# A minibinder against a Desulfurococcus HAD-superfamily hydrolase

The target was a HAD-superfamily hydrolase (subfamily IA, variant 1) from Desulfurococcus, possibly one domain of the full protein. The site comprised a short β-strand with its neighboring helices and loops.

Target sequence: MRCVRTIVVDVDGTLIPSLVDFEGLRERIRRELGVSHELKPLGLSLSRLPLSDEEKQKAWRIVEEEELRTIALLDPEALRGNIEGLRRLAAEGFRIVIATHRSMETLKPVIEKLGLAGYITEAVTRDYSIDRVEQLRYLKARYGDIVFIGDTVYDEDASARAGVEFHRVASHSDLANVLKLLEDRCREAL

Starting binder, 65 residues: MIEVSNVKDFSDLYEAVKEYFRRRGLGGNVRIVSLGSFDDDDSVDYRATVLYRDKEIRIDFRARK

The two are predicted to dock like this:
Amino acid sequence: MRCVRTIVVDVDGTLIPSLVDFEGLRERIRRELGVSHELKPLGLSLSRLPLSDEEKQKAWRIVEEEELRTIALLDPEALRGNIEGLRRLAAEGFRIVIATHRSMETLKPVIEKLGLAGYITEAVTRDYSIDRVEQLRYLKARYGDIVFIGDTVYDEDASARAGVEFHRVASHSDLANVLKLLEDRCREAL
Amino acid sequence: MIEVSNVKDFSDLYEAVKEYFRRRGLGGNVRIVSLGSFDDDDSVDYRATVLYRDKEIRIDFRARK
Repeated sequence: MRCVRTIVVDVDGTLIPSLVDFEGLRERIRRELGVSHELKPLGLSLSRLPLSDEEKQKAWRIVEEEELRTIALLDPEALRGNIEGLRRLAAEGFRIVIATHRSMETLKPVIEKLGLAGYITEAVTRDYSIDRVEQLRYLKARYGDIVFIGDTVYDEDASARAGVEFHRVASHSDLANVLKLLEDRCREAL
Repeated sequence: MIEVSNVKDFSDLYEAVKEYFRRRGLGGNVRIVSLGSFDDDDSVDYRATVLYRDKEIRIDFRARK
């Protein structure tokens, strides 16, 4: 197996538990904007609907409020395996990169609460693009070969379209095992 | 290239970008779209890409080791 030392990690559902109530967000946005759209996936739907700037801003504030709410629910002790796995890879010379649909404003407190601020090479958020394909193409152009770890079929599809190796996790509980696999790949390549 | 002495990680970089705009009276709708670091022999170079008033602005910081 080829050694890849740039590891791109999603946040919600991958690094941390899936704590965002997406269906509740969809319902609130439908109600407050007066739209009947499915809003799946939420971010791309919002970017493509013919919404006024005011309506888009209102929708994204609603999303950001929910993202901020989830930070209080994070338990760094329960996430120790994930945190230590990322720190170990960084100490071994891996580039640890975040690709997230969170905003930079709501990502920063996650990174701080998990004590990861000194270990992140780069973070790309929805402020760059809500389109995962665009995020991954940017990162591939910048770092060359990358591996993306995510939890959704949308992440898998986006990785295939960007030509990026993808590891799907069922939940945040799988991340530490994937990190160990990627670490071992580079030890075997010696 | 802006030399800084108090930027050591992602969190410090975030605050340095906010302060850069605040000092210039531009602290309003500043949206950080990417933050990255590029380690070098004597320094760490940081790049921030920011969206301000629909314009993309790239800012480079350097922290001496």

All structures and changes in binding were computed rather than measured. The starting design had no reliable pose on the target. Each mutant was made from the best design so far and compared with it. Mutations are always in the binder, and the contact partners named are the target's.

## The first strand and the helix

Val33→Ala + Ser37→Gln left the binder a stronger binder in the prediction, and both mutations were kept. A defined pose emerged, in which the binder's first strand formed backbone hydrogen bonds from Ala33 to Thr125 and from Gln37 to Thr121. Ala33 also lay against Asp127 and Tyr128. This resembled an extension of the target's β-sheet, although neither mutation could be credited alone.

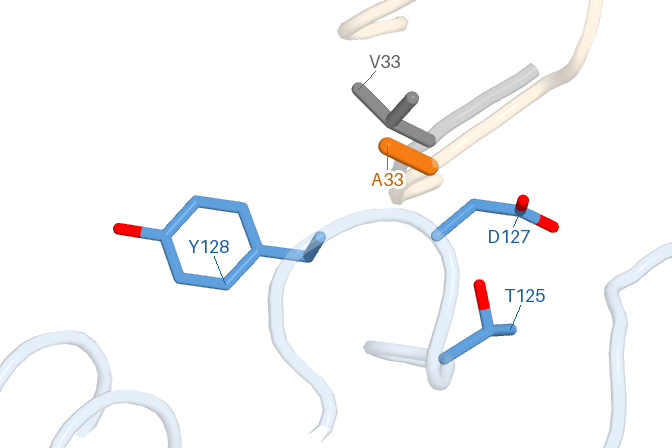
Val33→Ala beside target Thr125, Asp127 and Tyr128, with the old side chain gray, the new one orange and target residues blue. Dashes in these pictures mark polar contacts in a single prediction; the text follows the consensus of the predictions, so the two can differ.

The Tyr14→Lys mutant was predicted to engage the target far less strongly and was discarded. From the binder's helix, the tyrosine had rested on Met104 and Lys108 and hydrogen-bonded to Glu105. With lysine there was no reliable pose, perhaps because it removed the ring and put a positive charge near Lys108.

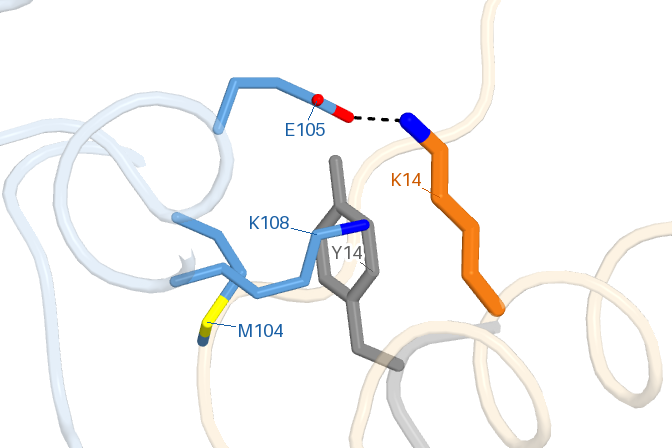
Tyr14→Lys with target Met104, Glu105 and Lys108.

The computed affinity of Gln37→Val was about the same, so glutamine stayed. Valine gave up packing against Thr121 but preserved the backbone hydrogen bond, suggesting that the main chain mattered most here.

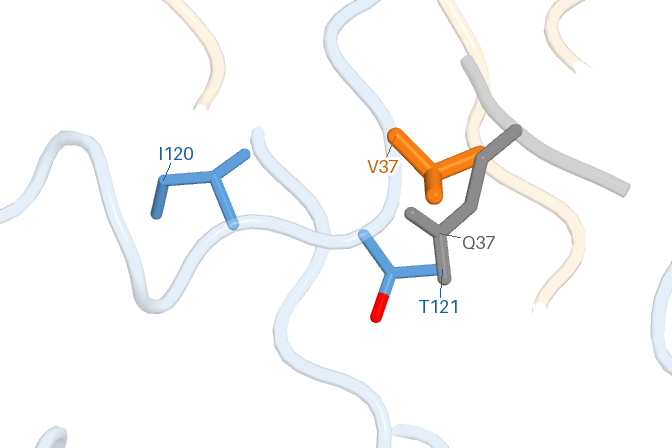
Gln37→Val with target Ile120 and Thr121.

Ala33→Leu gave a weaker predicted binder and was not retained. The pose became uncertain. Alanine had fitted against Asp127 and Tyr128 while bonding to Thr125, and a bulkier side chain probably held the strands apart.

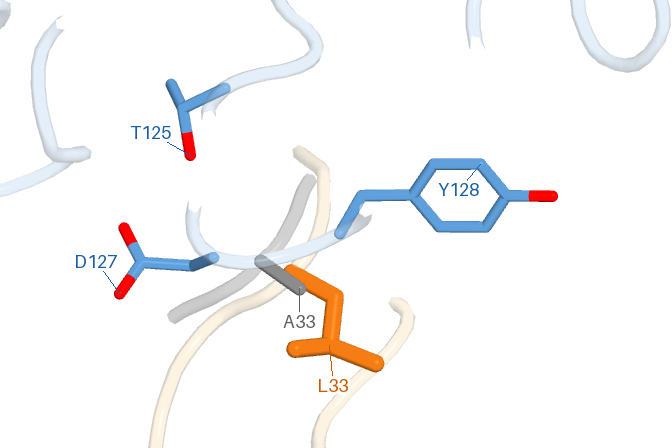
Ala33→Leu with target Thr125, Asp127 and Tyr128.

The Ser34→Val mutant bound far more strongly in the model and became the best design so far. Serine had packed only against Val124, whereas valine also reached Glu122, Tyr128 and Tyr138. Its branched, nonpolar side chain favors β-strands and probably filled this largely hydrophobic patch better.

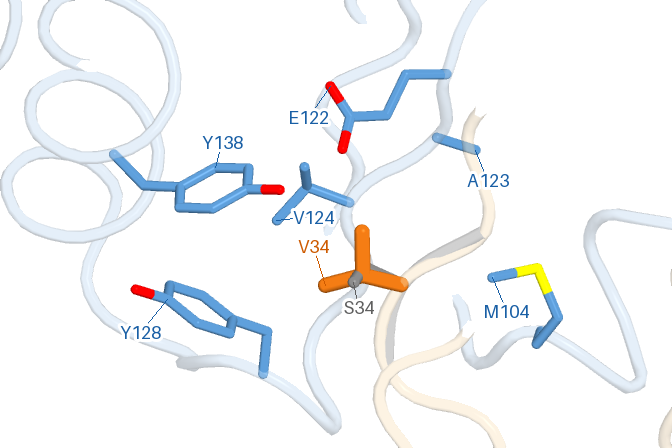
Ser34→Val with target Glu122, Val124, Tyr128 and Tyr138 among the surrounding residues.

## The second strand and the helix's N-terminal end

Predicted affinity was essentially unchanged by Arg47→Glu, which was not adopted. On the binder's second strand, arginine had sat near the like-charged Arg142. Glutamate formed a salt bridge with that residue but approached the acidic Glu122, so the gain and the penalty may have cancelled.

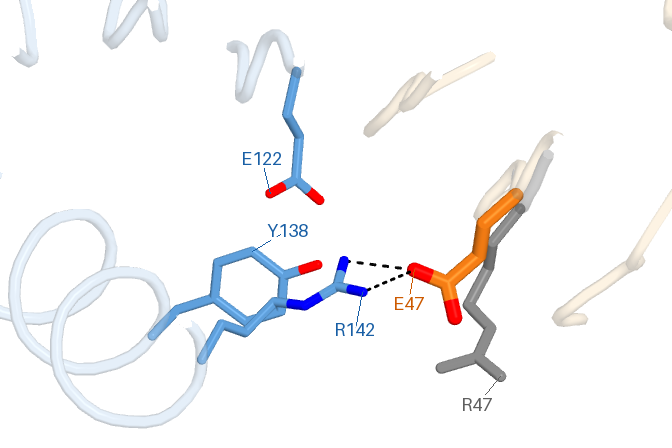
Arg47→Glu with target Glu122, Tyr138 and Arg142.

Phe10→Trp weakened predicted binding and was dropped. From the binder's helix, phenylalanine had occupied a hydrophobic patch formed by Met104, Ile111, Ala117, Ile120 and Ala123. Tryptophan gained a hydrogen bond to the Ile120 backbone but lost contact with Met104 and Ala117, including a backbone bond to the latter. The larger ring may have fitted poorly.

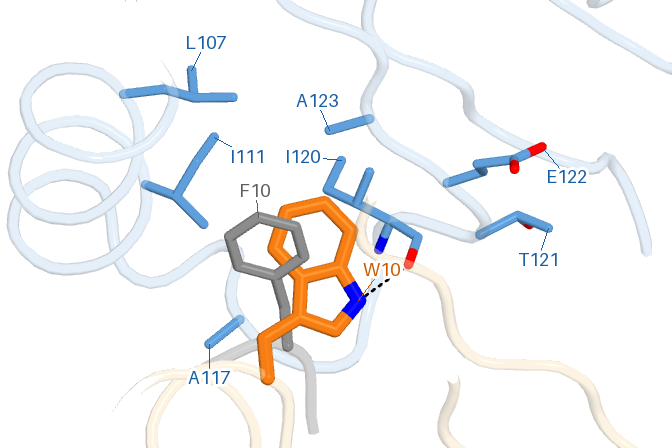
Phe10→Trp with target residues including Ile111, Ala117, Ile120 and Ala123.

The Asp9→Ile + Glu15→Trp + Gln37→Asn mutant engaged the target less strongly in the prediction and was rejected. Ile9 only grazed Ala117, on which aspartate had packed, and Trp15 gave up a salt bridge with Lys108. Asn37 kept the backbone bond to Thr121 but lost packing there and a hydrogen bond to Arg142. The individual costs could not be separated.

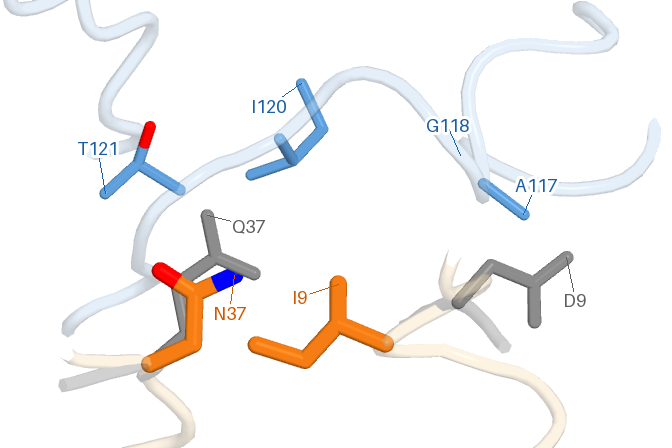
Gln37→Asn and Asp9→Ile with target Ala117, Gly118, Ile120 and Thr121.

Modelled affinity was higher with Phe10→Ile, which was carried forward. Isoleucine still packed against Ile111, Ala117 and Ile120, though no longer against Met104 or Ala123, and binder Phe38 gained contact with Thr121. Contacts alone did not explain the improvement, but together with the tryptophan result it suggested that a compact hydrophobic residue fitted best.

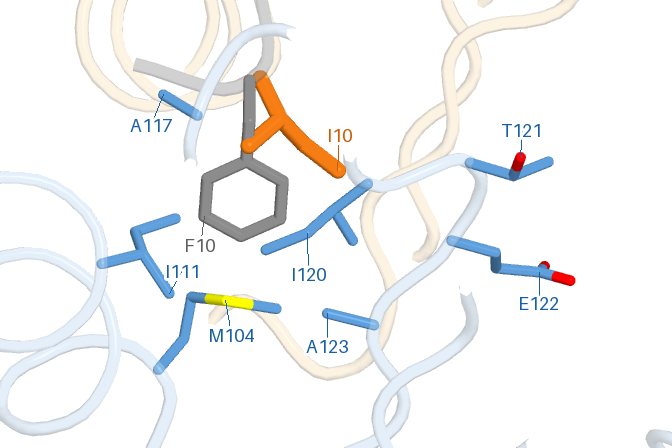
Phe10→Ile with target residues including Met104, Ile111, Ala117 and Ile120.

Glu3→Asp + Asp9→Asn + Glu15→Asp produced a stronger predicted binder, and all three were kept. Position 3 remained without a steady contact, Asn9 still lay on Ala117, and Asp15 preserved the Lys108 salt bridge. Elsewhere, binder Val34 regained a contact with Tyr138 that had lapsed in the previous step, and binder Arg47 packed against Arg142, while binder Gln37 lost some contacts. The source of the gain was unclear.

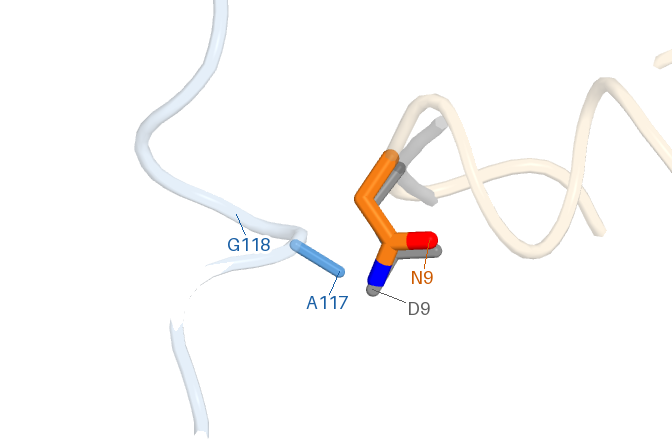
Asp9→Asn with target Ala117 and Gly118.

## The sheet face and the helix

The Val34→Ser + Phe38→Tyr mutant was computed to bind less strongly and was set aside. Tyr38, on the first strand, added hydrogen bonds to Glu122 and Tyr143, but Ser34 retained only Val124 from valine's patch. Given the earlier comparison at position 34, the lost packing was the likelier cause.

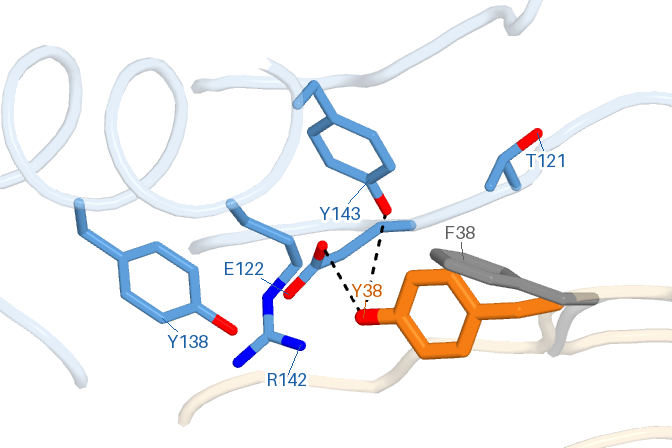
Phe38→Tyr with target Thr121, Glu122, Tyr138, Arg142 and Tyr143.

Predicted affinity was far lower for Arg31→Leu + Ile32→Val + Arg47→Val, which was discarded. No reliable pose remained. Arg31 had formed salt bridges with target Glu64 and Asp127, Ile32 had packed against Met104, and Arg47 had lain along Arg142. Losing the salt bridges was a plausible cause, but that mutation was never tested alone.

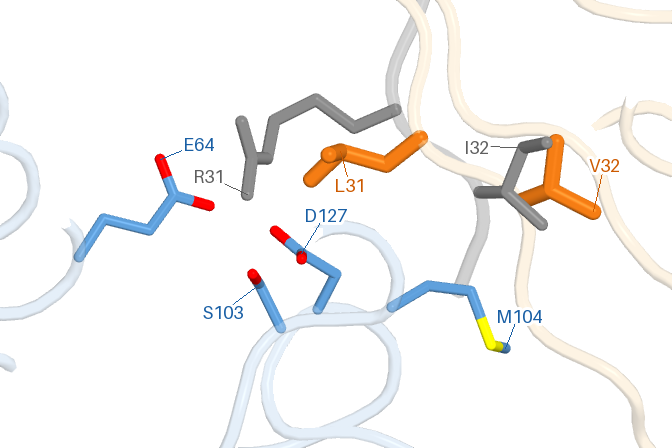
Arg31→Leu and Ile32→Val, laid onto the earlier design's pose, with target Glu64, Ser103, Met104 and Asp127.

Ile10→Arg + Tyr14→Phe + Leu51→Arg left the binder far weaker in the model and was not kept. The pose was again undefined. The mutations put a charge where Ile10 had met Ile111 and Ile120, removed the hydroxyl near Glu105, and replaced a second-strand leucine that had rested on Asp127. Burying arginine at position 10 was probably costly, though the others may have contributed.

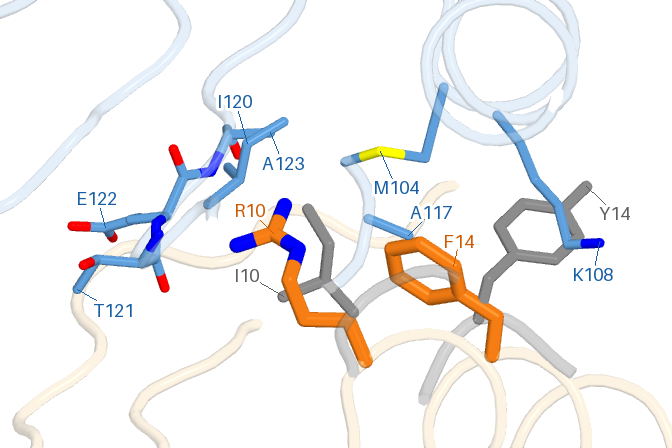
Ile10→Arg and Tyr14→Phe, laid onto the earlier design's pose, with target residues including Met104, Lys108 and Ile120.

## The first strand and its preceding loop

The Gly28→Lys mutant was predicted to engage the target about as strongly, and glycine stayed. Neither residue made a steady contact from this loop.

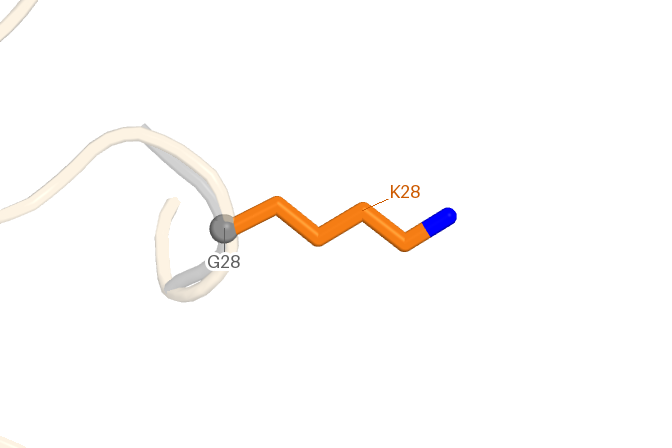
Gly28→Lys, with no target residue close enough to be drawn.

Computed affinity fell with Ile32→Pro, which was rejected. Isoleucine had packed against Met104, whereas proline only brushed it, Thr125 and Asp127. Proline lacks a backbone NH and suits strands poorly, so it may have distorted the pairing next to binder Ala33.

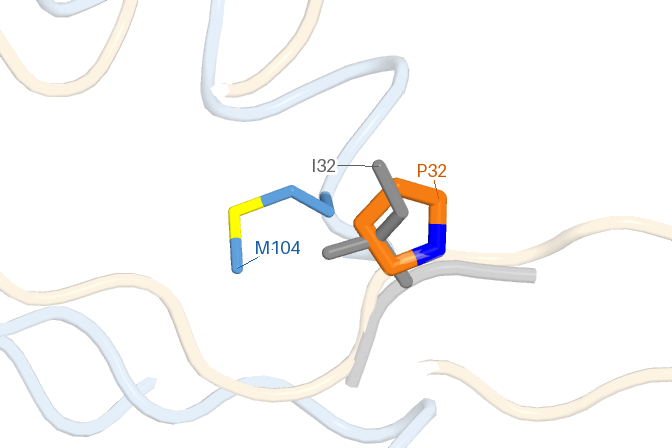
Ile32→Pro with target Met104.

Ile32→Pro + Gly36→Arg also gave a weaker predicted binder and was dropped. Proline did pack against Met104 here, so the strand's geometry may have mattered more than that contact. Arg36 reached Glu122 and Arg142, which put it close to a like charge, and binder Phe38 lost its packing against Thr121 and Tyr143. Since proline alone had been unfavorable, the arginine's own effect remained uncertain.

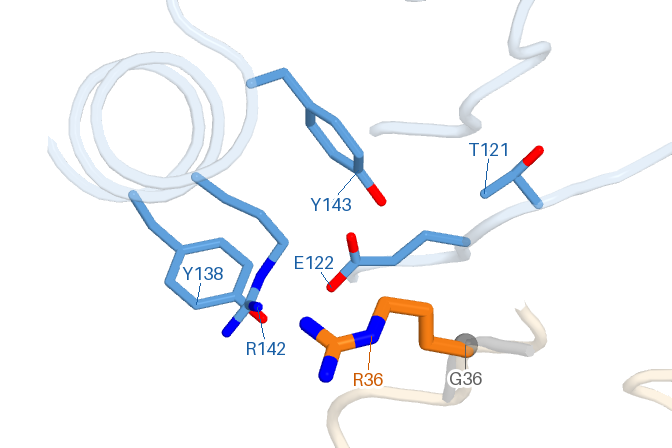
Gly36→Arg with target Thr121, Glu122, Tyr138, Arg142 and Tyr143.

## The margins of the interface

The Ser11→Tyr + Arg47→Asn + Glu56→Asp mutant bound less strongly in the prediction and was not adopted. On the helix, Tyr11 exchanged serine's hydrogen bond to Glu112 for packing against Met104, Lys108 and Ile111. Meanwhile binder Ile10 lost Ile111 and binder Asp15 lost its salt bridge, suggesting that the ring crowded its neighbors. Asn47 hydrogen-bonded to Glu122 and Arg142, and Asp56, on the third strand, lost a marginal contact with Tyr128. No single mutation could be blamed.

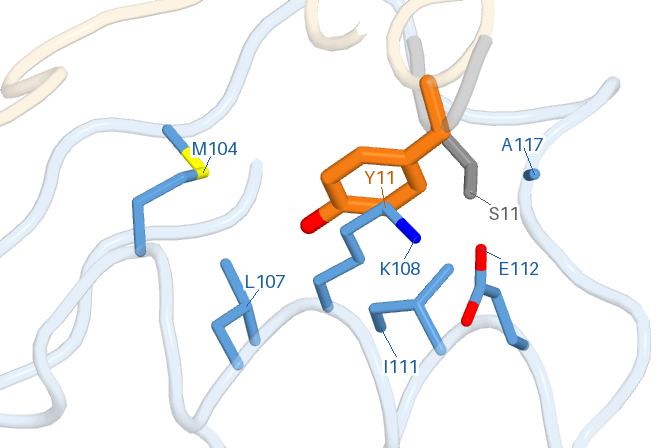
Ser11→Tyr with target residues including Met104, Lys108, Ile111 and Glu112.

Modelled affinity was about the same with Thr49→Ile, so threonine remained. Isoleucine reached from the second strand to Tyr128 and Tyr138, where threonine had made no steady contact. The added packing brought no clear benefit, for reasons the contacts did not reveal.

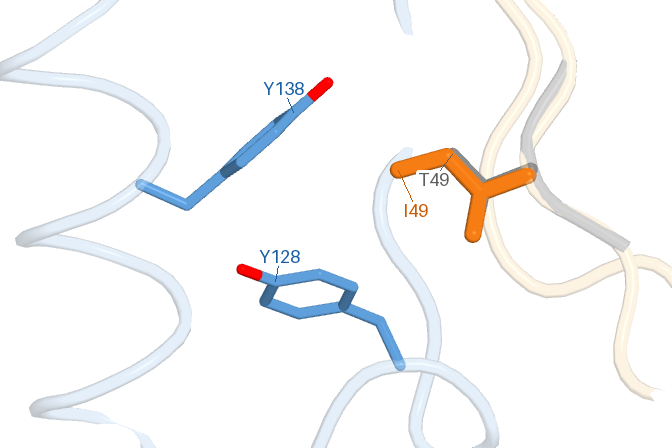
Thr49→Ile with target Tyr128 and Tyr138.

## What the target favored

The best design overall carried Glu3→Asp + Asp9→Asn + Phe10→Ile + Glu15→Asp + Val33→Ala + Ser34→Val + Ser37→Gln. It had a confidently modelled interface and was predicted to bind far better than the start.

Final binder: MIDVSNVKNISDLYDAVKEYFRRRGLGGNVRIAVLGQFDDDDSVDYRATVLYRDKEIRIDFRARK

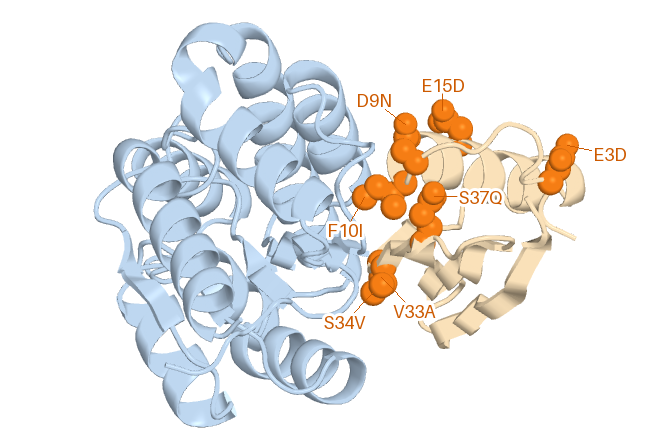
The final complex, with the target pale blue, the binder pale orange and side chains that differ from the start as orange spheres.

The predictions favored a binder strand paired with the target's backbone, from Ala33, Leu35 and Gln37 to Thr125, Ala123 and Thr121, respectively. Position 33 did best with a small side chain, and position 34 with a branched hydrophobic one against Val124, Tyr128 and Tyr138. On the helix, they favored a compact hydrophobic residue at 10 against Ile111 and Ile120, and tyrosine at 14 over Met104, Glu105 and Lys108.

Less firmly, because these were changed only in combination, they supported arginine at 31 facing target Glu64 and Asp127, an acidic residue at 15 facing Lys108, and serine at 11 facing Glu112. Positions 28, 37, 47 and 49 tolerated the single substitutions tried. The predictions argued against bulk at 33 or 10, proline at 32, serine at 34 and lysine at 14, and probably against a charge at 10.